Substitutions in an antibody Fv modelled against a Deinococcus cupin

The antibody covers a patch of a Deinococcus cupin type-2 domain-containing protein that comprises an acidic loop, a histidine-bearing loop, part of a helix and neighbouring strands. All structures and binding outcomes here come from computation rather than experiment.

Target sequence: MNPAEVPPHPSPPAPCHARRMTQAKTYKVSRDETQHGKDSEHHLIAGYNSSMRLWHNEEPSDTADKTPRSHEYETLGYVISGQVELTVDGQTLTLSAGDSYRVPKGAEHVFRVTETLTAVEVTTPATNK

Starting Fv: VH: QVQLQESGPGLVKPSETLSLTCTVSGFSSKYNYAHWVRQAPGKGLEWLGVIYNKGRTKYNTPFTSRLTISVDTSKNQFSLKLSSVTAADTAVYYCARVNSNAFAHWGQGTLVTVSS VL: EIVLTQSPDFQSVTPKEKVTITCRASQSTWGSVHWYQQKPDQSPKLLIKHTSHLASGIPSRFSGSGSGTDFTLTINSLEAEDAATYYCQQKYSYPRTFGQGTKLEIK

In silico complex, binder last:
Amino acid sequence: MNPAEVPPHPSPPAPCHARRMTQAKTYKVSRDETQHGKDSEHHLIAGYNSSMRLWHNEEPSDTADKTPRSHEYETLGYVISGQVELTVDGQTLTLSAGDSYRVPKGAEHVFRVTETLTAVEVTTPATNK
Amino acid sequence: QVQLQESGPGLVKPSETLSLTCTVSGFSSKYNYAHWVRQAPGKGLEWLGVIYNKGRTKYNTPFTSRLTISVDTSKNQFSLKLSSVTAADTAVYYCARVNSNAFAHWGQGTLVTVSS
Amino acid sequence: EIVLTQSPDFQSVTPKEKVTITCRASQSTWGSVHWYQQKPDQSPKLLIKHTSHLASGIPSRFSGSGSGTDFTLTINSLEAEDAATYYCQQKYSYPRTFGQGTKLEIK
């Protein structure tokens, strides 16, 4: 590495709690240090404008039908392994390994895991902090 | 809320096939699945296998040649068959289902004794 | 397969004491284990999911923590009804595996 090249540290955005400052100075989150959401999602790295989460070995679950949801963020996802059905904008799409997907901000949607799923998602704006 | 009930013969002779059913009620999605877990007397929990939507199965390695898990979706019933049993297969057998990736729903279990 | 080793195997405990049970995985579980309680002649009962999240209806005296390969279950101010065997369980890979169990008895 050229000693004269020092990566700039991101500036903190408008007033925010301590978690925002930690993310501004954090450049790696180890898989052994990930925090976990109530529904199994692994909170990966986050920036000012986006955050990343992992669904690891998500099983088909006991919910009869999932209630449609909508969020104040857009999700971009990529299926690493397994299979999930996404219902969005009146369409039901089967997503398998190698597929990418998008849930627009505000869009009502349902995910239904049909085979043990591992998928990574990025949200904009950031959500996991 | 989901309820599970295991049933089957309590006594099975060595070398024969152990056969159990798990009936699920209180009802869940049209995707039917179940895990099977057993516990030998005085011992810990041993995961046996799972059946998923479309009938795909995964079995714990020691059981791959002897274990069959199947589903009858019209009856919300899951079956476990374990062939060529020995006294080592004496255990309480549980069926279980997942919520948020954890075994949140367990049947009450059924003891199967393998003896001559 | 991932082997989970719990410690201790057995512990005799006094009510109102703090009890800690450990679970060590043979390889990283990406920081996620589940804990179950099993009372004599009963089915296992989910206590804690995803290392630290209490299952519905579980008293707040139970808590969990850990990451990587090292996890703990803590009972703050033990009650007599907590006499049971406790199991950790990993979901990272197949086969699903459980720790060998930790039996708590009341003095």

Numbering is sequential along each chain, not by an antibody scheme. Initially, the heavy chain covers target Glu58 to Asp62 and Arg112 to Thr116, while the light chain lies mainly over target Arg31, His36, His42 and His56. Each variant is compared with the template, the best design so far.

Variant 1 combines heavy-chain Lys54Ser with light-chain His53Tyr + Lys91Gly. Originally, Lys54 grazes target Gln83, His53 hydrogen-bonds to the target His36 backbone, and Lys91 bonds to target His56 and Asn57. The predicted outcome is essentially unchanged affinity, so the template stays. Ser54 bonds to target Glu115 and Tyr53 adds packing against target Gly37 and Lys38, but Gly91 makes no lasting contact. Gains and losses may cancel.

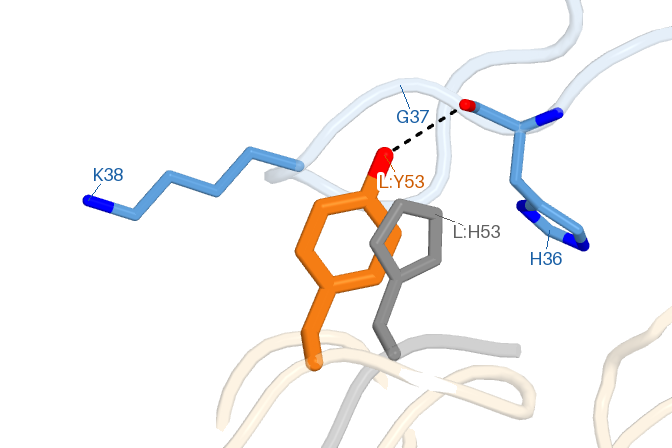
Light-chain His53Tyr is shown with the old side chain gray, the new one orange, and target His36, Gly37 and Lys38 blue. Dashes in these pictures mark polar contacts in a single prediction; the text follows the consensus of the predictions, so the two can differ.

Variant 2 is light-chain Thr29Ile + His53Tyr. Thr29 has no stable target contact, and His53 bonds to the target His36 backbone. Where these substitutions are made, predicted affinity climbs, and this becomes the template. Tyr53 keeps the bond and lies against target Gly37 and Lys38, while Ile29 stays off the target. Either added packing or an indirect effect on the antibody loop could be responsible.

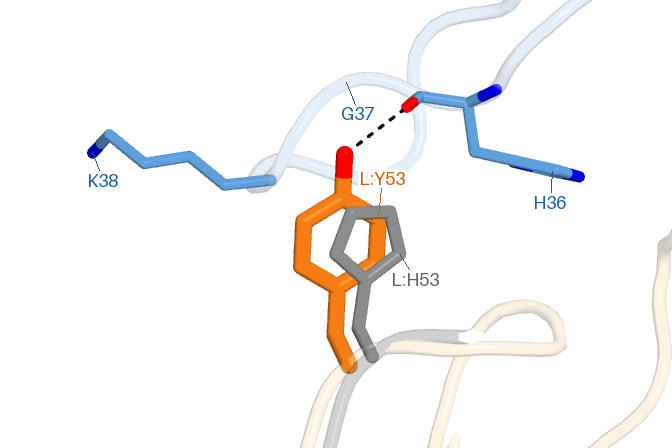
Light-chain His53Tyr appears beside target His36, Gly37 and Lys38.

Variant 3 combines heavy-chain Phe27Tyr with light-chain Ser28Arg + Tyr53Trp. Phe27 brushes target Asp62 and Thr63, Ser28 hydrogen-bonds to target Asp32, and Tyr53 contacts target His36 to Lys38. With these changes, modelled affinity holds, and the template remains. Tyr27 packs against target Asp62 and Ala64, Arg28 forms a salt bridge with target Asp32, and Trp53 bonds to the target Gly37 backbone. These contacts bring no evident net benefit.

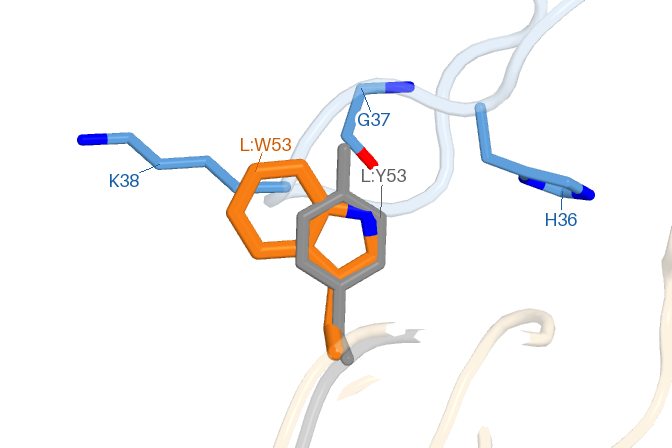
Light-chain Tyr53Trp appears beside target His36, Gly37 and Lys38.

Variant 4 is heavy-chain Tyr31Gln + light-chain Gly31Thr. The tyrosine rests on target Arg112, and the glycine backbone bonds to target His36. The prediction is little change in affinity, and neither is kept. Gln31 retains the packing and bonds to the backbone of target Ser61 and Val113. Thr31 contacts target His36, but light-chain Trp30 loses its bond there, suggesting an even exchange.

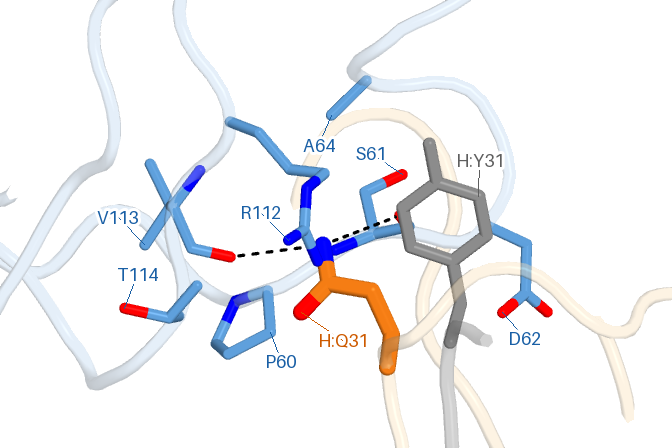
Heavy-chain Tyr31Gln is shown near target Ser61, Asp62, Arg112 and Val113.

Variant 5 combines heavy-chain His35Asn + Arg97Trp with light-chain Trp30Thr. His35 skims target Glu59, Arg97 forms a salt bridge with target Asp62, and Trp30 packs against target Arg31, His42, Leu54 and His56. Where all three are replaced, predicted affinity falls sharply, and the variant is dropped. No reliable pose emerges. Losing the salt bridge and the aromatic packing together is a plausible cause, but the effects cannot be separated.

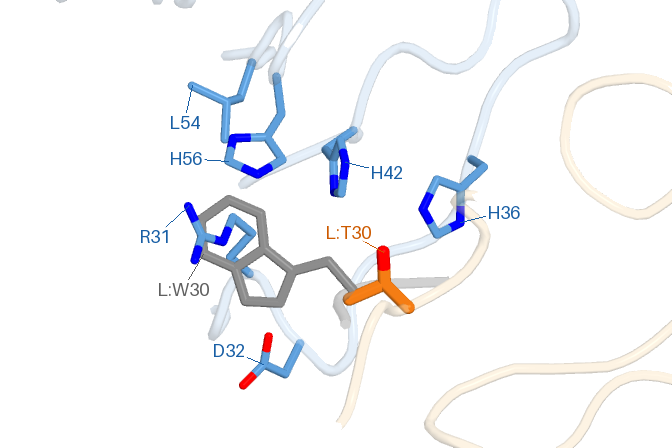
Light-chain Trp30Thr is shown with target Arg31, His42, Leu54 and His56.

Variant 6 is heavy-chain Tyr33Thr + Tyr52Gln + Ser100His. Tyr33 contacts target Pro60 to Asp62, Tyr52 contacts target Glu59, Pro60 and Thr116, and Ser100 grazes target Ser61. As a result of these substitutions, computed affinity increases, and all three enter the template. Thr33 only brushes target Pro60, Gln52 retains target Pro60 and Thr116, and His100 packs against target Asp39 and bonds to its backbone. Removing two bulky rings may let the acidic loop settle better.

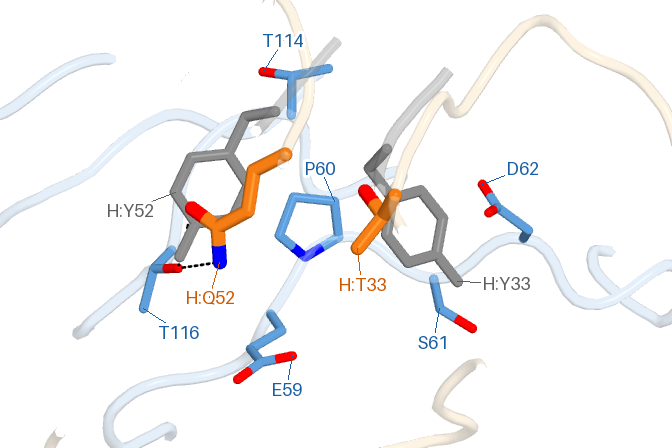
Heavy-chain Tyr33Thr + Tyr52Gln is shown with target Glu59 to Asp62 and Thr116.

Variant 7 is light-chain Trp30Arg + Tyr53His. Trp30 covers target Arg31, His42, Leu54 and His56, and Tyr53 lies along target His36 to Lys38. The predicted outcome is a loss of affinity, so the template stands. His53 keeps most of the tyrosine's contacts. Arg30 gives up target Leu54 and His56 and brings positive charge near target Arg31, which probably repels it.

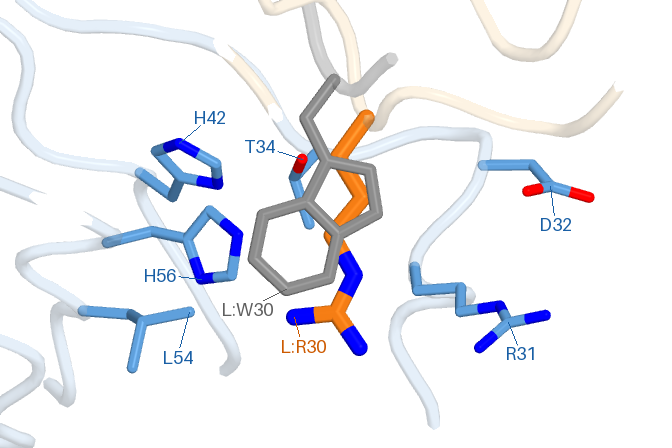
Light-chain Trp30Arg is shown with target Arg31, His42, Leu54 and His56.

Variant 8 is light-chain Tyr53His alone, replacing the ring along target His36 to Lys38. Where this substitution is made, modelled affinity is preserved, and the template keeps Tyr53. Histidine supplies the same backbone bond and packing. This implicates Arg30 in variant 7 and suggests that Ile29 contributes in variant 2, although the background differs.

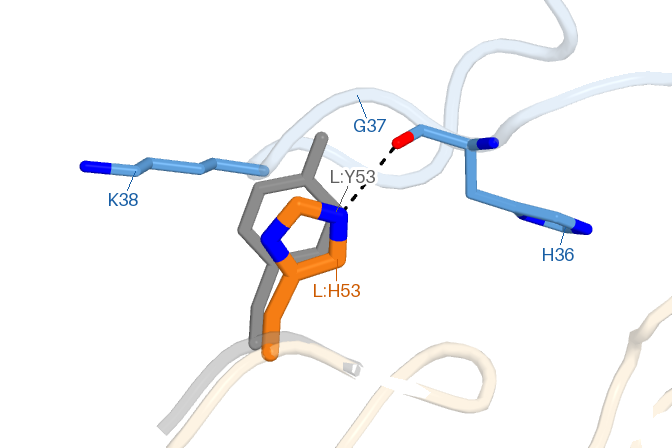
Light-chain Tyr53His appears beside target His36, Gly37 and Lys38.

Variant 9 combines heavy-chain Phe27Asp + Val98Gln with light-chain Tyr92Lys. Phe27 now packs against target Asp62 and Ala64, Val98 skims target Glu59 to Ser61, and Tyr92 contacts target Arg31, His56 and Asn57. As a result of the changes, predicted affinity decreases, and none is retained. Gln98 packs against target Glu59, but Asp27 sits near the like-charged target Asp62 and Lys92 makes only glancing contact. Repulsion and lost packing may both contribute.

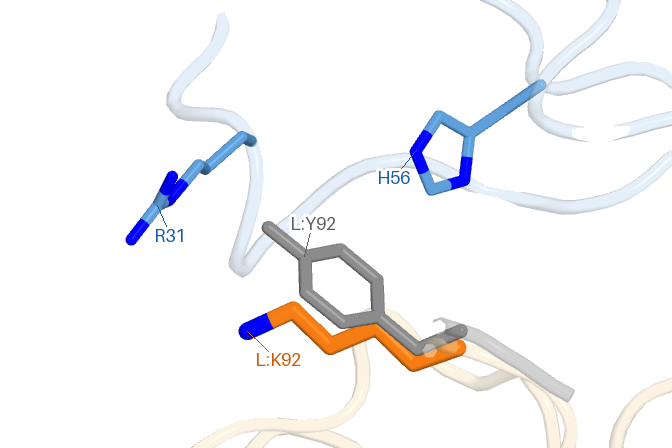
Light-chain Tyr92Lys appears beside target Arg31 and His56.

Variant 10 is heavy-chain Asn32Phe, at a residue that scarcely reaches target Asp62. The predicted outcome is a gain of affinity, and Phe32 joins the template. The ring packs against target Asp62, heavy-chain Tyr31 gains contacts with target Glu85 and Thr114, and heavy-chain Thr33 bonds backbone to backbone with target Pro60. The phenylalanine seems to help seat its whole loop.

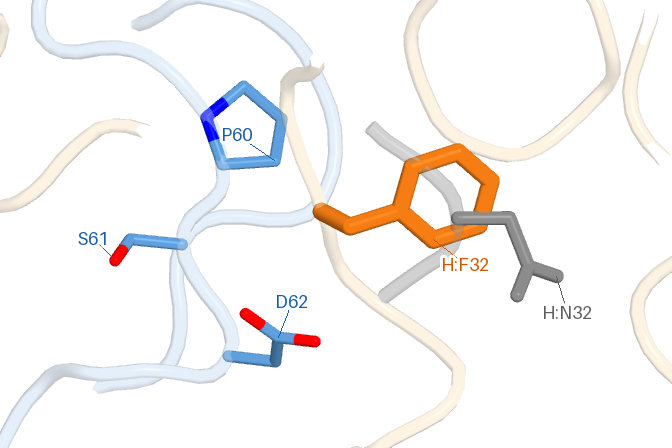
Heavy-chain Asn32Phe is shown near target Pro60 to Asp62, with the earlier binder overlaid on the new pose.

Variant 11 is heavy-chain Thr33Tyr. Thr33 packs against target Glu59 and bonds to the target Pro60 backbone. Where tyrosine returns, computed affinity drops, so Thr33 stays. Tyr33 covers target Pro60 to Asp62 and bonds to target Arg112, but the Pro60 backbone bonds disappear, as does the salt bridge from heavy-chain Lys54 to target Glu115. The larger ring probably disturbs the close fit.

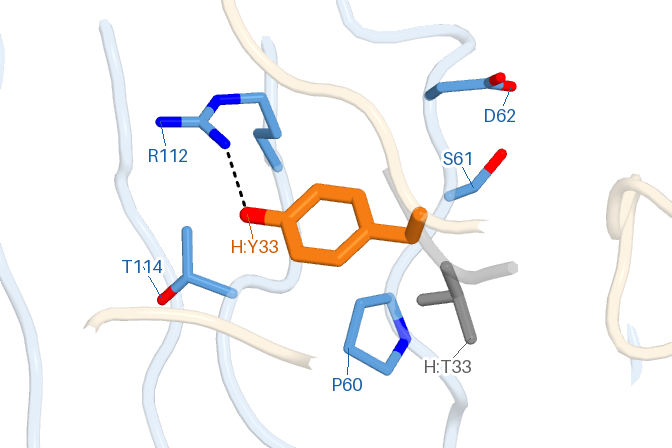
Heavy-chain Thr33Tyr is shown near target Pro60 to Asp62 and Arg112, with the earlier binder overlaid on the new pose.

Variant 12 is heavy-chain His100Ile + light-chain His50Trp. His100 hydrogen-bonds to target Asp39 and Glu58, and His50 rests against target His36 and Ser40. As a result of this pair, expected affinity decreases, and the template is unchanged. Trp50 keeps the same partners, whereas Ile100 merely brushes target Ser61. Isoleucine's inability to form side-chain hydrogen bonds is a likely cause, though neither substitution is isolated.

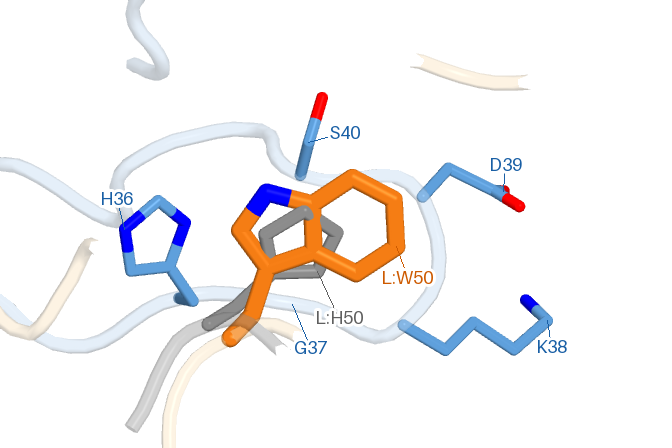
Light-chain His50Trp appears beside target His36 to Ser40.

Variant 13 is heavy-chain Thr33Arg + light-chain Lys91Gln. Thr33 engages target Glu59 and Pro60, and Lys91 now bonds to target Ser40. The prediction is a large loss of affinity, and both are discarded. Arg33 forms a salt bridge with target Glu59 but lacks the Pro60 backbone bonds, and Gln91 bonds to the target Asn57 backbone. Bulk at heavy-chain position 33 may again be costly, as may losing the lysine.

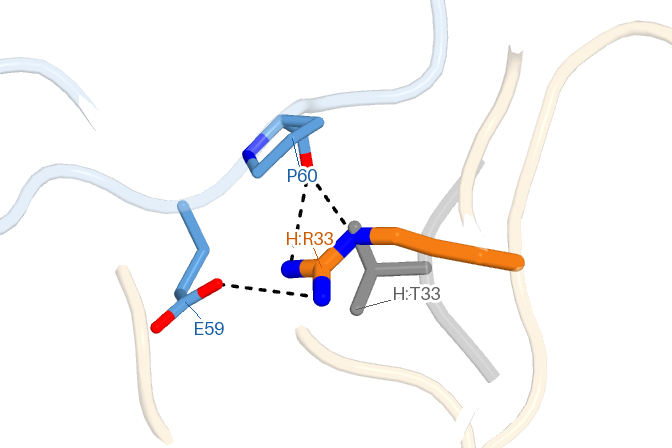
Heavy-chain Thr33Arg is shown near target Glu59 and Pro60, with the earlier binder overlaid on the new pose.

Variant 14 is heavy-chain Gln52Tyr + Asn99Ser. Gln52 contacts target Pro60 and Thr116, while Asn99 skims target Ser61, Thr63 and Ala64. Where both are replaced, modelled affinity falls steeply, and the template stays. Tyr52 adds a bond to target Glu59 and Ser99 one to target Thr63, yet heavy-chain Thr33 loses its backbone pairing with target Pro60 and heavy-chain Lys54 its salt bridge. The ring may displace its neighbours, although Ser99 could share responsibility.

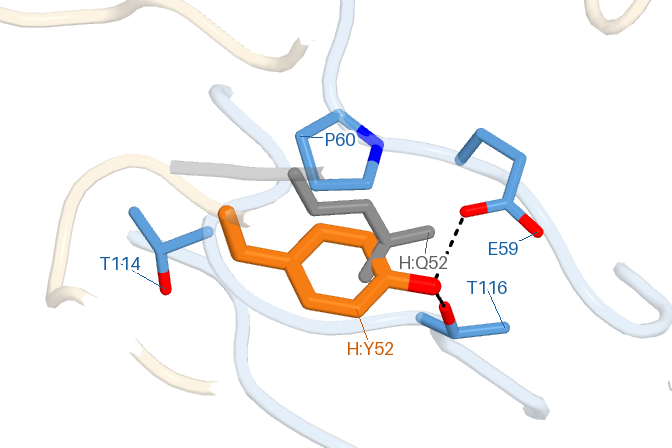
Heavy-chain Gln52Tyr appears beside target Glu59, Pro60, Thr114 and Thr116.

Variant 15 is heavy-chain His35Tyr + light-chain Trp30Asp. His35 grazes target Glu59, and Trp30 covers target Arg31, His42, Leu54 and His56. With this pair, predicted affinity holds, and neither is adopted. Tyr35 packs against and bonds to target Glu59. Asp30 forms a salt bridge with target Arg31, though it also lies near target Asp32. The new interactions may offset the lost tryptophan packing.

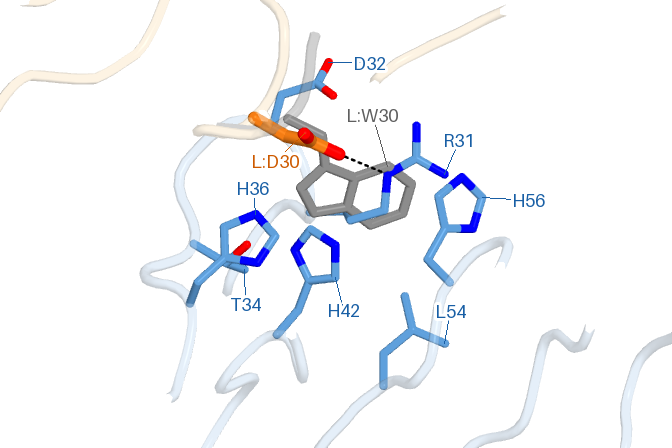
Light-chain Trp30Asp is shown with target Arg31, Asp32, His36 and His42.

The best design is variant 10, carrying heavy-chain Asn32Phe + Tyr33Thr + Tyr52Gln + Ser100His and light-chain Thr29Ile + His53Tyr. Its predicted binding is far better than that of the starting Fv, and its interface is modelled with moderate confidence.

Final Fv: VH: QVQLQESGPGLVKPSETLSLTCTVSGFSSKYFTAHWVRQAPGKGLEWLGVIQNKGRTKYNTPFTSRLTISVDTSKNQFSLKLSSVTAADTAVYYCARVNHNAFAHWGQGTLVTVSS VL: EIVLTQSPDFQSVTPKEKVTITCRASQSIWGSVHWYQQKPDQSPKLLIKHTSYLASGIPSRFSGSGSGTDFTLTINSLEAEDAATYYCQQKYSYPRTFGQGTKLEIK

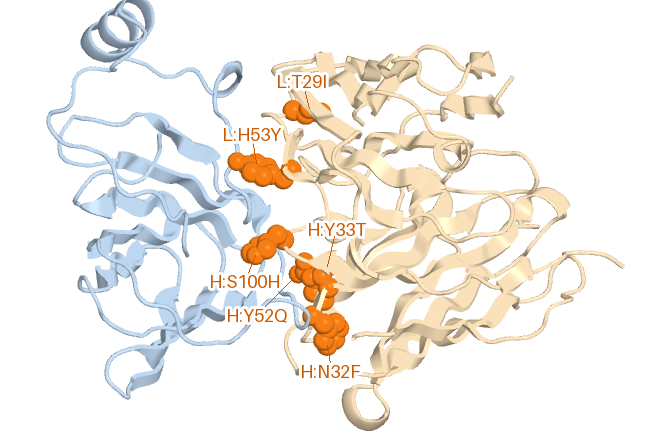
The whole final complex shows the target in pale blue, the binder in pale orange and the substituted side chains as orange spheres.

The predictions favor a close fit around the target's acidic loop. On the heavy chain, the clearest preferences are phenylalanine at 32, against target Asp62, and a small threonine at 33, against the target Pro60 backbone. Polar Gln52 and His100 are favored too, though only on evidence from combined substitutions. Heavy-chain Arg97 and light-chain Arg96 supply positive partners for target Asp62 and Glu59.

On the light chain, position 53 accepts either histidine or tyrosine along target His36 to Lys38. Trp30 covers the patch around target His42 and Leu54, although aspartate is tolerated there alongside heavy-chain Tyr35. The models argue against bulk at heavy-chain 33 and, less directly, against tyrosine at heavy-chain 52, positive charge beside target Arg31 and negative charge beside target Asp62. Overall, they favor preserving the backbone fit at target Pro60 over adding individual hydrogen bonds or salt bridges.